Designing a nanobody against an SdiA-regulated family protein

The nanobody covers a patch of strands and adjoining loops on its target, an SdiA-regulated family protein (the sequence may represent just one domain). This surface mixes exposed phenylalanine and methionine side chains with charged and polar groups. All structures and outcomes here are computed, with a model's score for the interface standing in for binding measurements.

Target sequence: MQEISGLVYYNGKFIAQNDEEGRLYEISLHTDKPYPSWKFAKSGDYEEVVHTDMDWYVLKSNGTLYRVFDMFTDSTSSQQFKLKLKGGKEFEAAFFDKRKQSIVIICKDCAYDDDKGVTSAFSFDLNTLEFNEKPVFQVSLDEISKIGKESTKRFRPSAAAVHPTENRIYVLSSINRMLVIIDFDGKVKEVHHLDHKIFRQPEGITFAPNGDMYISNEANDQSMANILKFTYHPAR

Starting nanobody: QVQLQESGGGLVQPGGSLRLSCAASGDILSFIAMGWYRQSPGKQRELVATITRSGTARHVYSVKGRFTISRENAKNAWYLQMNSLKPEDTGVYYCHAVDSDDGDSWGQGTQVTVSS

Modelled complex:
């Protein structure tokens, strides 16, 4: 598991994918390798895993969502759904919006956003199993710059997760070295700059039900992959 | 080409029951998943339930506890048992099959009307 790019806390363990194999892995912090795994699709460029109320989904970098069937069995398989968006597009971050029963995917680098000063997000409706081709929200680069107190001309999300109790979305960017907290309308609430000595290649983010946050780092030539834990301290 | 045909629709009073059937021309063991969708007047077609090749069933929240998807491999068919029907369940019900990771097949639809 040197190439963890997506991470979901699930029943005291983690469900993860790497960016190449079309497999989901079950990772326990108390269990030695090898980890159980389930092949949902052929090899590809996979970036994020999302658990909904009904099914598992995996995001491919081009905006394709894979609905996973028969997770945790010998018969694991999937069905694809493609976003129809003209021009270049790249996605690495997704989250489940339980209220709207949708999956939201957030542009890392989309031609749709060129010269608009925003980062767009698109929704996939879990009732119809269809994408909406218009953004569900747009995150303002000016808001990120103002709140982060540093000019940010491009925002490049690498992962996202919904906080279990705060009604807020934590958007991680490895490239920007930022954690940006937004609401469900895409309005920026907080910007946190990440120390690169701790967050070398942060590619996954997830929450336990108690609010504890976990961030995965990918391995590189100099260090092993790891999962960082941050204990939740609710505001007064 | 796989052909799918629904049957079992009709008119029923609120609180009543119907059982929909989908017959397939091909071997349903070759499908990844089988399901039911519905389309209410003036709305988009929406998912109701899915059953996979391994037999795992999933139902959307609006029908949980009232509808049950099942399949019968020997008859090359799957079913939707609809209990405690409500007027908002009125619509055309389509059976659906995922026959490959990017291919699917649809039935013609059967009308379900829940009215007093």
């Amino acid at each position: 598991m040197q190439e963890i790019s997506g991470l979901v806390y699930y029943n005291g363990k983690f469900i993860a994918q790497n960016d190449e194999e079309g497999r989901l892995y079950e990772i326990s912090l108390h269990t030695d390798k090898p980890y159980p795994s389930w092949k949902f699709a052929k090899s590809g460029d996979y970036e994020e895993v999302v658990h909904t109320d009904m099914d598992w989904y995996v995001l491919k970098s081009n905006g394709t969502l894979y609905r996973v069937f028969d997770m945790f069995t010998d018969s694991t398989s999937s069905q694809q759904f493609k976003l129809k968006l003209k021009g270049g597009k790249e996605f690495e971050a997704a989250f489940f919006d339980k209220r709207k029963q949708s999956i939201v995917i957030i542009c890392k680098d989309c031609a749709y956003d060129d010269d608009k000063g925003v980062t767009s997000a698109f929704s996939f409706d879990l009732n119809t199993l269809e994408f909406n081709e218009k953004p569900v929200f747009q995150v303002s680069l000016d808001e990120i710059s103002k709140i982060g107190k540093e000019s940010t001309k491009r925002f490049r999300p690498s992962a996202a997760a919904v906080h279990p109790t705060e009604n807020r979305i934590y958007v991680l960017s490895s490239i920007n070295r930022m954690l940006v907290i937004i609401d469900f309308d895409g309005k920026v609430k907080e910007v946190h700059h990440l120390d690169h000595k701790i967050f070398r290649q942060p590619e996954g983010i997830t929450f336990a039900p108690n609010g504890d946050m976990y961030i995965s780092n990918e391995a590189n030539d100099q260090s092993m992959a790891n999962i960082l834990k941050f204990t939740y301290h609710p505001a007064r | 080409q796989v052909q799918l045909q629904e049957s079992g629709g009709g008119l029923v009073q609120p609180g009543g029951s119907l059982r929909l059937s989908c017959a397939a021309s091909g071997d349903i063991l070759s499908f990844i998943a089988m399901g039911w969708y519905r389309q209410s007047p003036g709305k988009q077609r929406e998912l109701v339930a899915t059953i996979t090749r391994s037999g795992t069933a999933r139902h959307v929240y609006s029908v949980k506890g009232r509808f049950t998807i099942s399949r019968e491999n020997a008859k090359n068919a799957w079913y939707l048992q609809m209990n405690s029907l409500k007027p908002e369940d009125t619509g055309v019900y389509y059976c659906h099959a995922v026959d490959s990771d990017d291919g699917d097949s649809w039935g013609q639809g059967t009308q379900v009307t829940v009215s007093s």

Numbering runs sequentially along each chain and follows no antibody scheme. At the start, binder I32 and A33 in CDR1 lie against target F69. In CDR2, T50 hydrogen-bonds to target R67, while T52, S54 and T56 bond to target D70, and R58 meets target M54. CDR3 reaches target Q79 and Q80, and framework residues Q44 and L47 touch the target's N127 to E130 stretch. Each round makes substitutions in the nanobody and compares the result with the parent sequence, the best design up to that point.

1. What does R58→K do in CDR2? The variant ranks about the same as the parent sequence, which stays. Like arginine, lysine rests against target M54 and hydrogen-bonds to its backbone, and it adds a salt bridge to target D55. Elsewhere, the backbone of binder S54 gains a bond to target D70, while binder Q44 loses its bond to target E130. Either long, positive side chain appears to suit this spot.

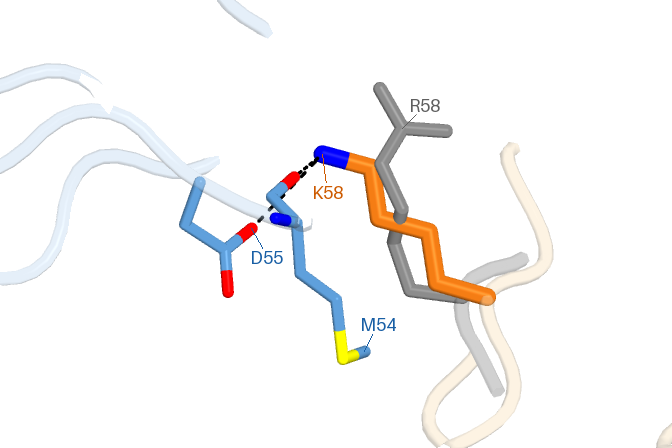
R58→K is shown beside target M54 and D55, with the old side chain gray, the new one orange and target residues blue. Only one of the repeated predictions is pictured each time, with dashes for its possible hydrogen bonds; the description keeps to bonds found in a majority of the models.

2. How does T50→M, also in CDR2, fare? It is predicted to bind worse and is dropped. Threonine hydrogen-bonds to target R67, whereas methionine only leans against R67 and F69. Binder S54 gains contact with target D70, but the bonds from binder T56 to D70 and from binder Q44 to target E130 disappear. The added nonpolar contact probably does not repay the loss of a small polar partner for arginine.

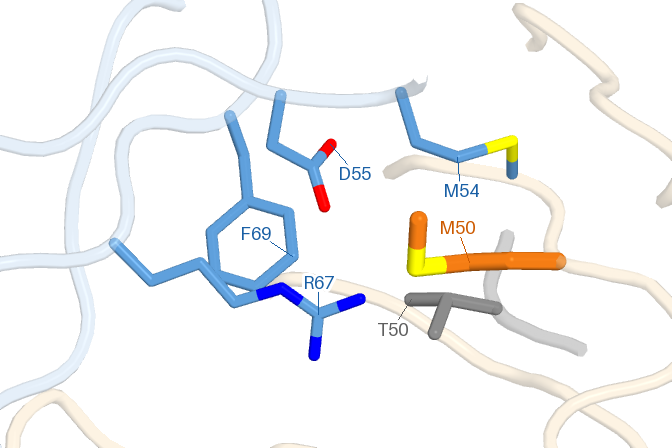
T50→M is drawn with target M54, D55, R67 and F69.

3. Does D102→N in CDR3 make a difference? The ranking is essentially unchanged, and the parent sequence remains. Aspartate only grazes target Q80, while asparagine settles against it and hydrogen-bonds to its backbone. Meanwhile, binder D101 loses its own backbone bond to Q80, so the loop seems to exchange one attachment for another.

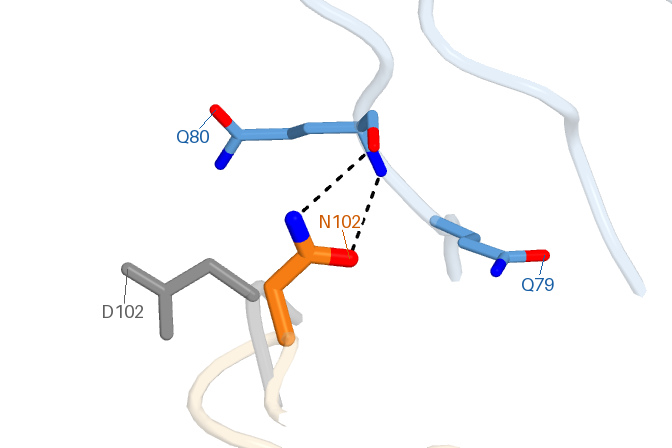
D102→N appears next to target Q79 and Q80.

4. What happens when CDR3 takes V98→I, D101→Q and D102→Y together? This variant ranks worse and is set aside. Isoleucine keeps valine's contact with target Q79 and extends to F69. However, the backbone bond from position 101 to target Q80 is gone, and neither Q101 nor Y102 stays in touch with the target. Losing the hold on Q80 is a plausible cause, though the three effects cannot be separated.

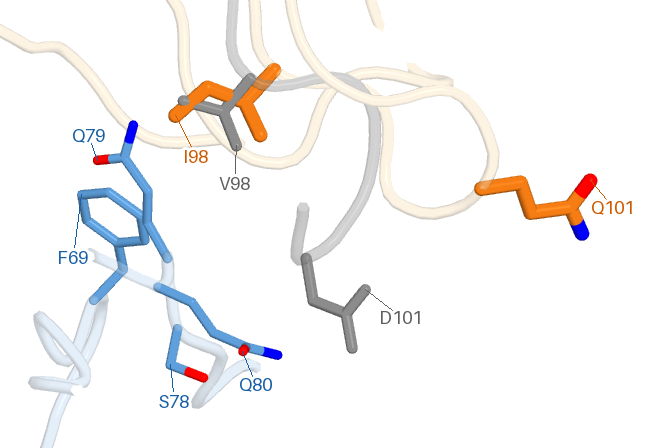
V98→I and D101→Q are shown with target F69, S78, Q79 and Q80.

5. What comes of T56→R in CDR2 with H96→Y and V98→Q in CDR3? The result is far inferior by the score and is discarded. In the parent sequence, T56 bonds to target D70, V98 sits against target Q79, and H96 brushes Q79. The model cannot place the variant reliably, so there are no new contacts to interpret. All three side chains grow, which could crowd the interface.

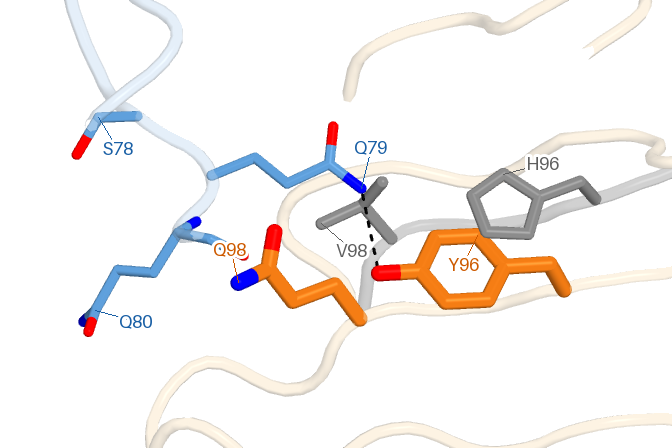
V98→Q and H96→Y are drawn near target S78, Q79 and Q80.

6. How does A33→P in CDR1 combine with T50→A and T56→I in CDR2? Predicted binding is much worse, so the parent sequence stands. The variant has no dependable modelled position on the target. It gives up the hydroxyls that bond to target R67 and D70 and puts a rigid proline where alanine meets target F69. Any of these changes could contribute.

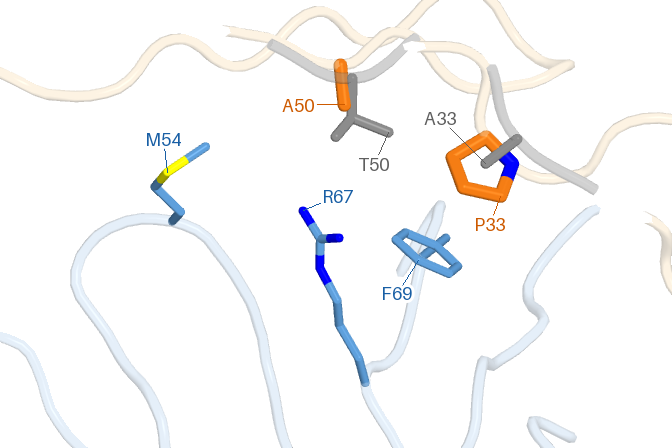
A33→P and T50→A appear with target M54, R67 and F69.

7. What is the effect of T52→S in CDR2? It ranks better and becomes the parent sequence. Serine keeps threonine's hydrogen bond to target D70 and its contact with F69, but no longer presses against D70. The backbone of binder S54 also gains a bond to D70. Removing a methyl group while keeping the hydroxyl may let the loop fit more comfortably around this carboxylate. In the new parent sequence, binder T56 only skims D70, and R58 forms a salt bridge with target D55.

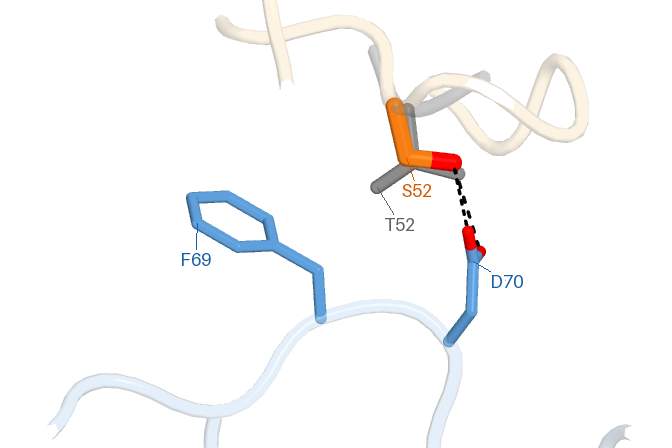
T52→S is shown beside target F69 and D70.

8. Where does I32→Y in CDR1, with S54→H and R58→I in CDR2, leave the design? It ranks far worse and is not kept. Before the change, I32 touches target F69 and S77, S54 bonds to target D70 through both side chain and backbone, and R58 spans target M54 and D55. Afterwards, the model finds no trustworthy arrangement. The new rings may be too bulky, and isoleucine cannot form a salt bridge, but no single cause is established.

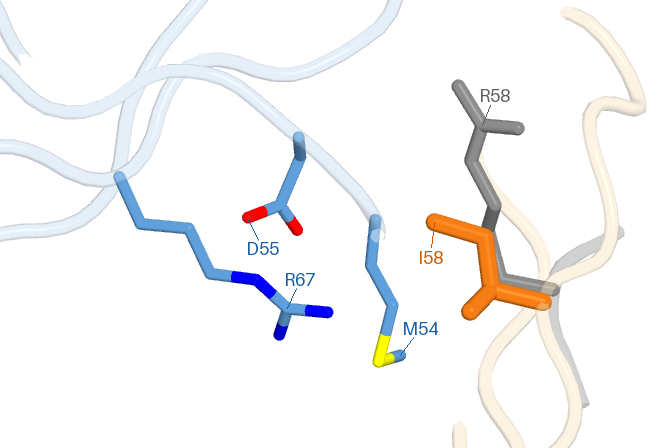
R58→I is drawn with target M54, D55 and R67.

9. What follows from R53→E, S54→Y and T56→Y, all in CDR2? The variant is predicted to bind far worse, and the parent sequence is retained. Binder S54 bonds to target D70, with R53 and T56 at the fringe of that residue. The variant's placement is too uncertain to read contacts from. Glutamate might repel D70, and two tyrosines might overfill the turn around it.

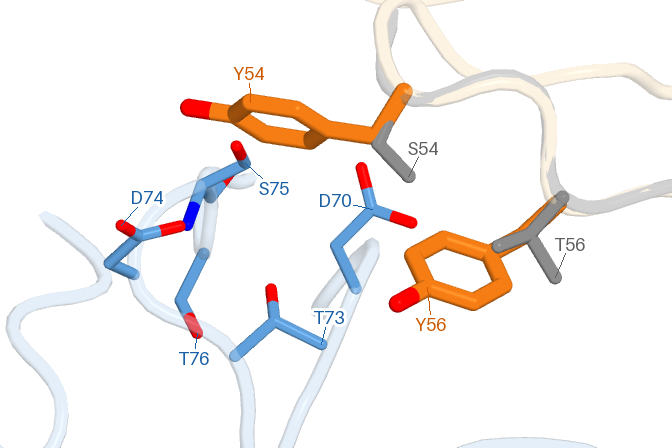
S54→Y and T56→Y are laid onto the earlier design's pose, with target D70, T73, D74, S75 and T76.

10. How does A33→V in CDR1 compare? Valine is inferior by the score, so alanine stays. Both touch target F69, but with valine, binder S52 loses its contact with F69 and binder S54 loses its backbone bond to target D70. This suggests a tight space in which a branched side chain nudges CDR2 away.

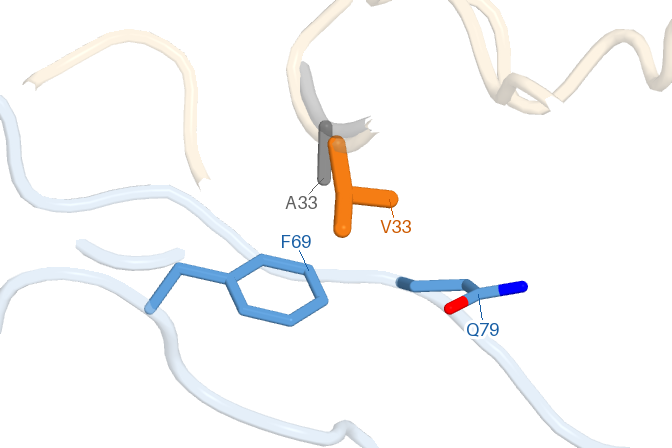
A33→V appears next to target F69 and Q79.

11. What about A33→Q in CDR1, T56→I in CDR2 and D102→P in CDR3? The combination ranks much worse and is dropped. Glutamine keeps the contact with target F69 and adds a hydrogen bond to R67. Isoleucine only skims target D70, M71 and T73, and proline loses aspartate's light touch on Q80. The nanobody shifts on the target, parting binder S52 from F69 and breaking the backbone bond from binder D101 to Q80. Crowding at position 33 would fit round 10, although the other substitutions may share the blame.

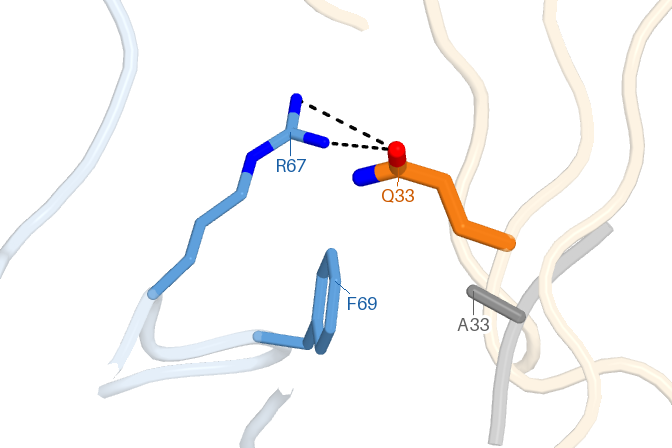
A33→Q is shown with target R67 and F69.

12. What does S54→G change in CDR2? Predicted binding is about level, and the parent sequence keeps serine. Glycine loses the side-chain hydrogen bond to target D70 but preserves the backbone one. The hydroxyl therefore looks dispensable here.

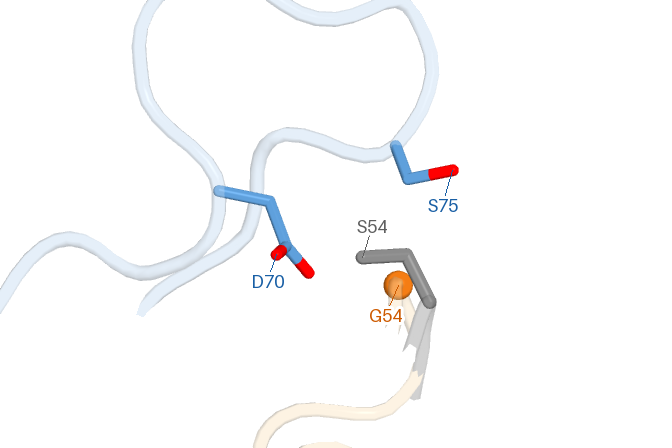
S54→G is drawn beside target D70 and S75.

13. How do S54→G and R58→K in CDR2 perform alongside D104→E in CDR3? The variant is superior by the score, and all three substitutions enter the parent sequence. G54 keeps the backbone bond to target D70. K58 stays against target M54 and bonds to its backbone, without arginine's salt bridge to D55. E104, like aspartate, only grazes target Q79. Binder D102 now nestles against target Q80 and bonds to its backbone and side chain, while binder D101 lets go. This closer grip may help, but no one substitution earns the credit: S54→G and R58→K were each neutral alone, the latter in an earlier parent sequence, and D104→E is not isolated.

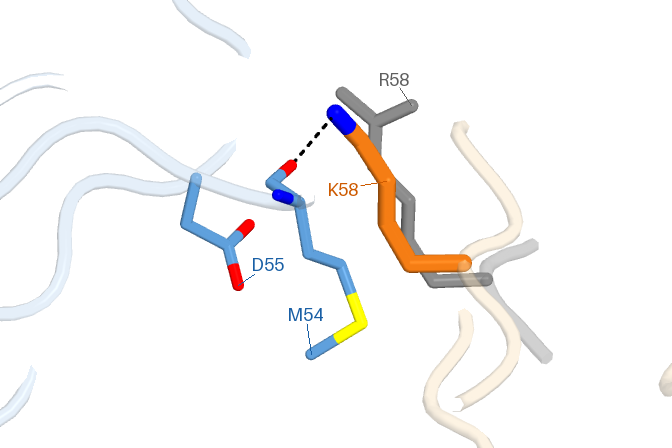
R58→K appears with target M54 and D55.

14. What does D102→E do to CDR3? It ranks about the same, so aspartate is retained. Glutamate still lies against target Q80 but trades the hydrogen bonds there for a salt bridge to target K82. Binder D101 regains its backbone bond to Q80, and binder E104 bonds to target Q79. These alternative polar attachments seem roughly equivalent.

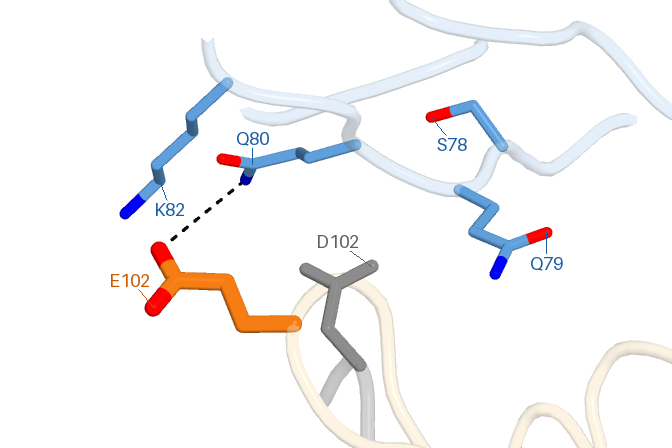
D102→E is shown with target S78, Q79, Q80 and K82.

15. How does the design respond to L29→A in CDR1, K58→Y in CDR2 and D102→N in CDR3? The score shows no real change, and the parent sequence stays. Position 29 makes no lasting target contact in either form. Tyrosine lies against target M54 and D55 but lacks lysine's backbone bond. Asparagine bonds to the backbone of target S78 and Q80 and rests against Q79 and Q80, giving up the bond to the Q80 side chain. Binder Y61 also gains a bond to target D53 and contact with target Q101. The contacts spread wider without a predicted benefit.

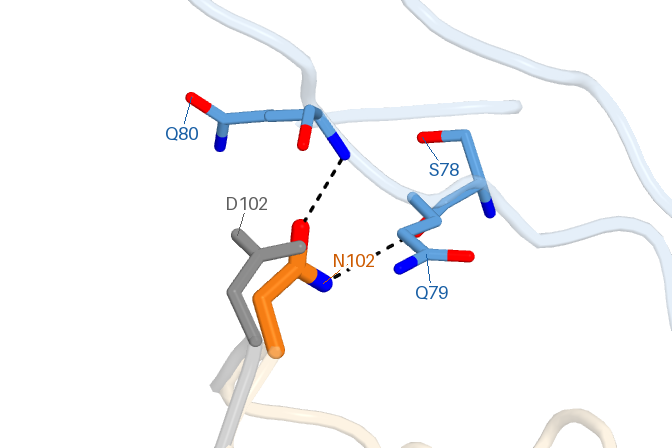
D102→N is drawn near target S78, Q79 and Q80.

The best design overall comes from round 13 and carries T52→S, S54→G, R58→K and D104→E. It ranks far better than the starting nanobody, and its interface is modelled with confidence.

Final nanobody: QVQLQESGGGLVQPGGSLRLSCAASGDILSFIAMGWYRQSPGKQRELVATISRGGTAKHVYSVKGRFTISRENAKNAWYLQMNSLKPEDTGVYYCHAVDSDDGESWGQGTQVTVSS

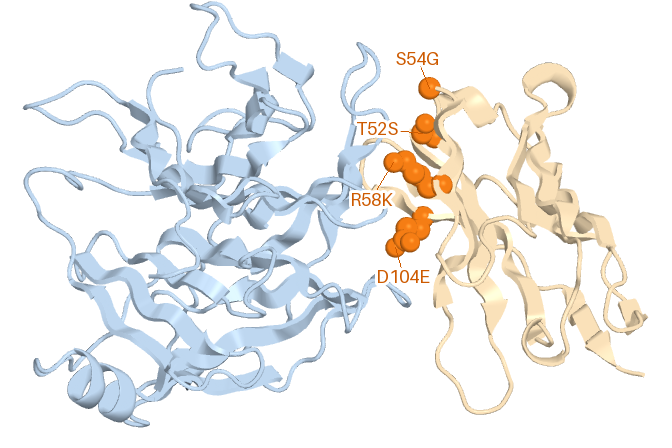
The whole final complex shows the target in pale blue, the binder in pale orange and the side chains that differ from the start as orange spheres.

The predictions favor a compact fit around target R67, F69 and D70. Binder I32 and a small A33 cover F69, and the T50 hydroxyl meets R67. Serine at 52, glycine or serine at 54, and threonine at 56 gather around D70, with serine over threonine at 52 the clearest single gain. Position 58 suits a side chain that can lie along target M54, such as lysine or arginine, with tyrosine tolerated in one combination.

In CDR3, the favored designs keep V98 against target Q79 and a hydrogen bond to Q80 from position 101 or 102. Aspartate, asparagine and glutamate all serve at 102. Framework Q44 and L47 hold the target's N127 to E130 stretch, though neither was varied. The predictions argue against valine at 33 and methionine at 50 and, less certainly because they come from combined substitutions, against bulky residues at 54 and 56 or changes that detach CDR3 from Q80.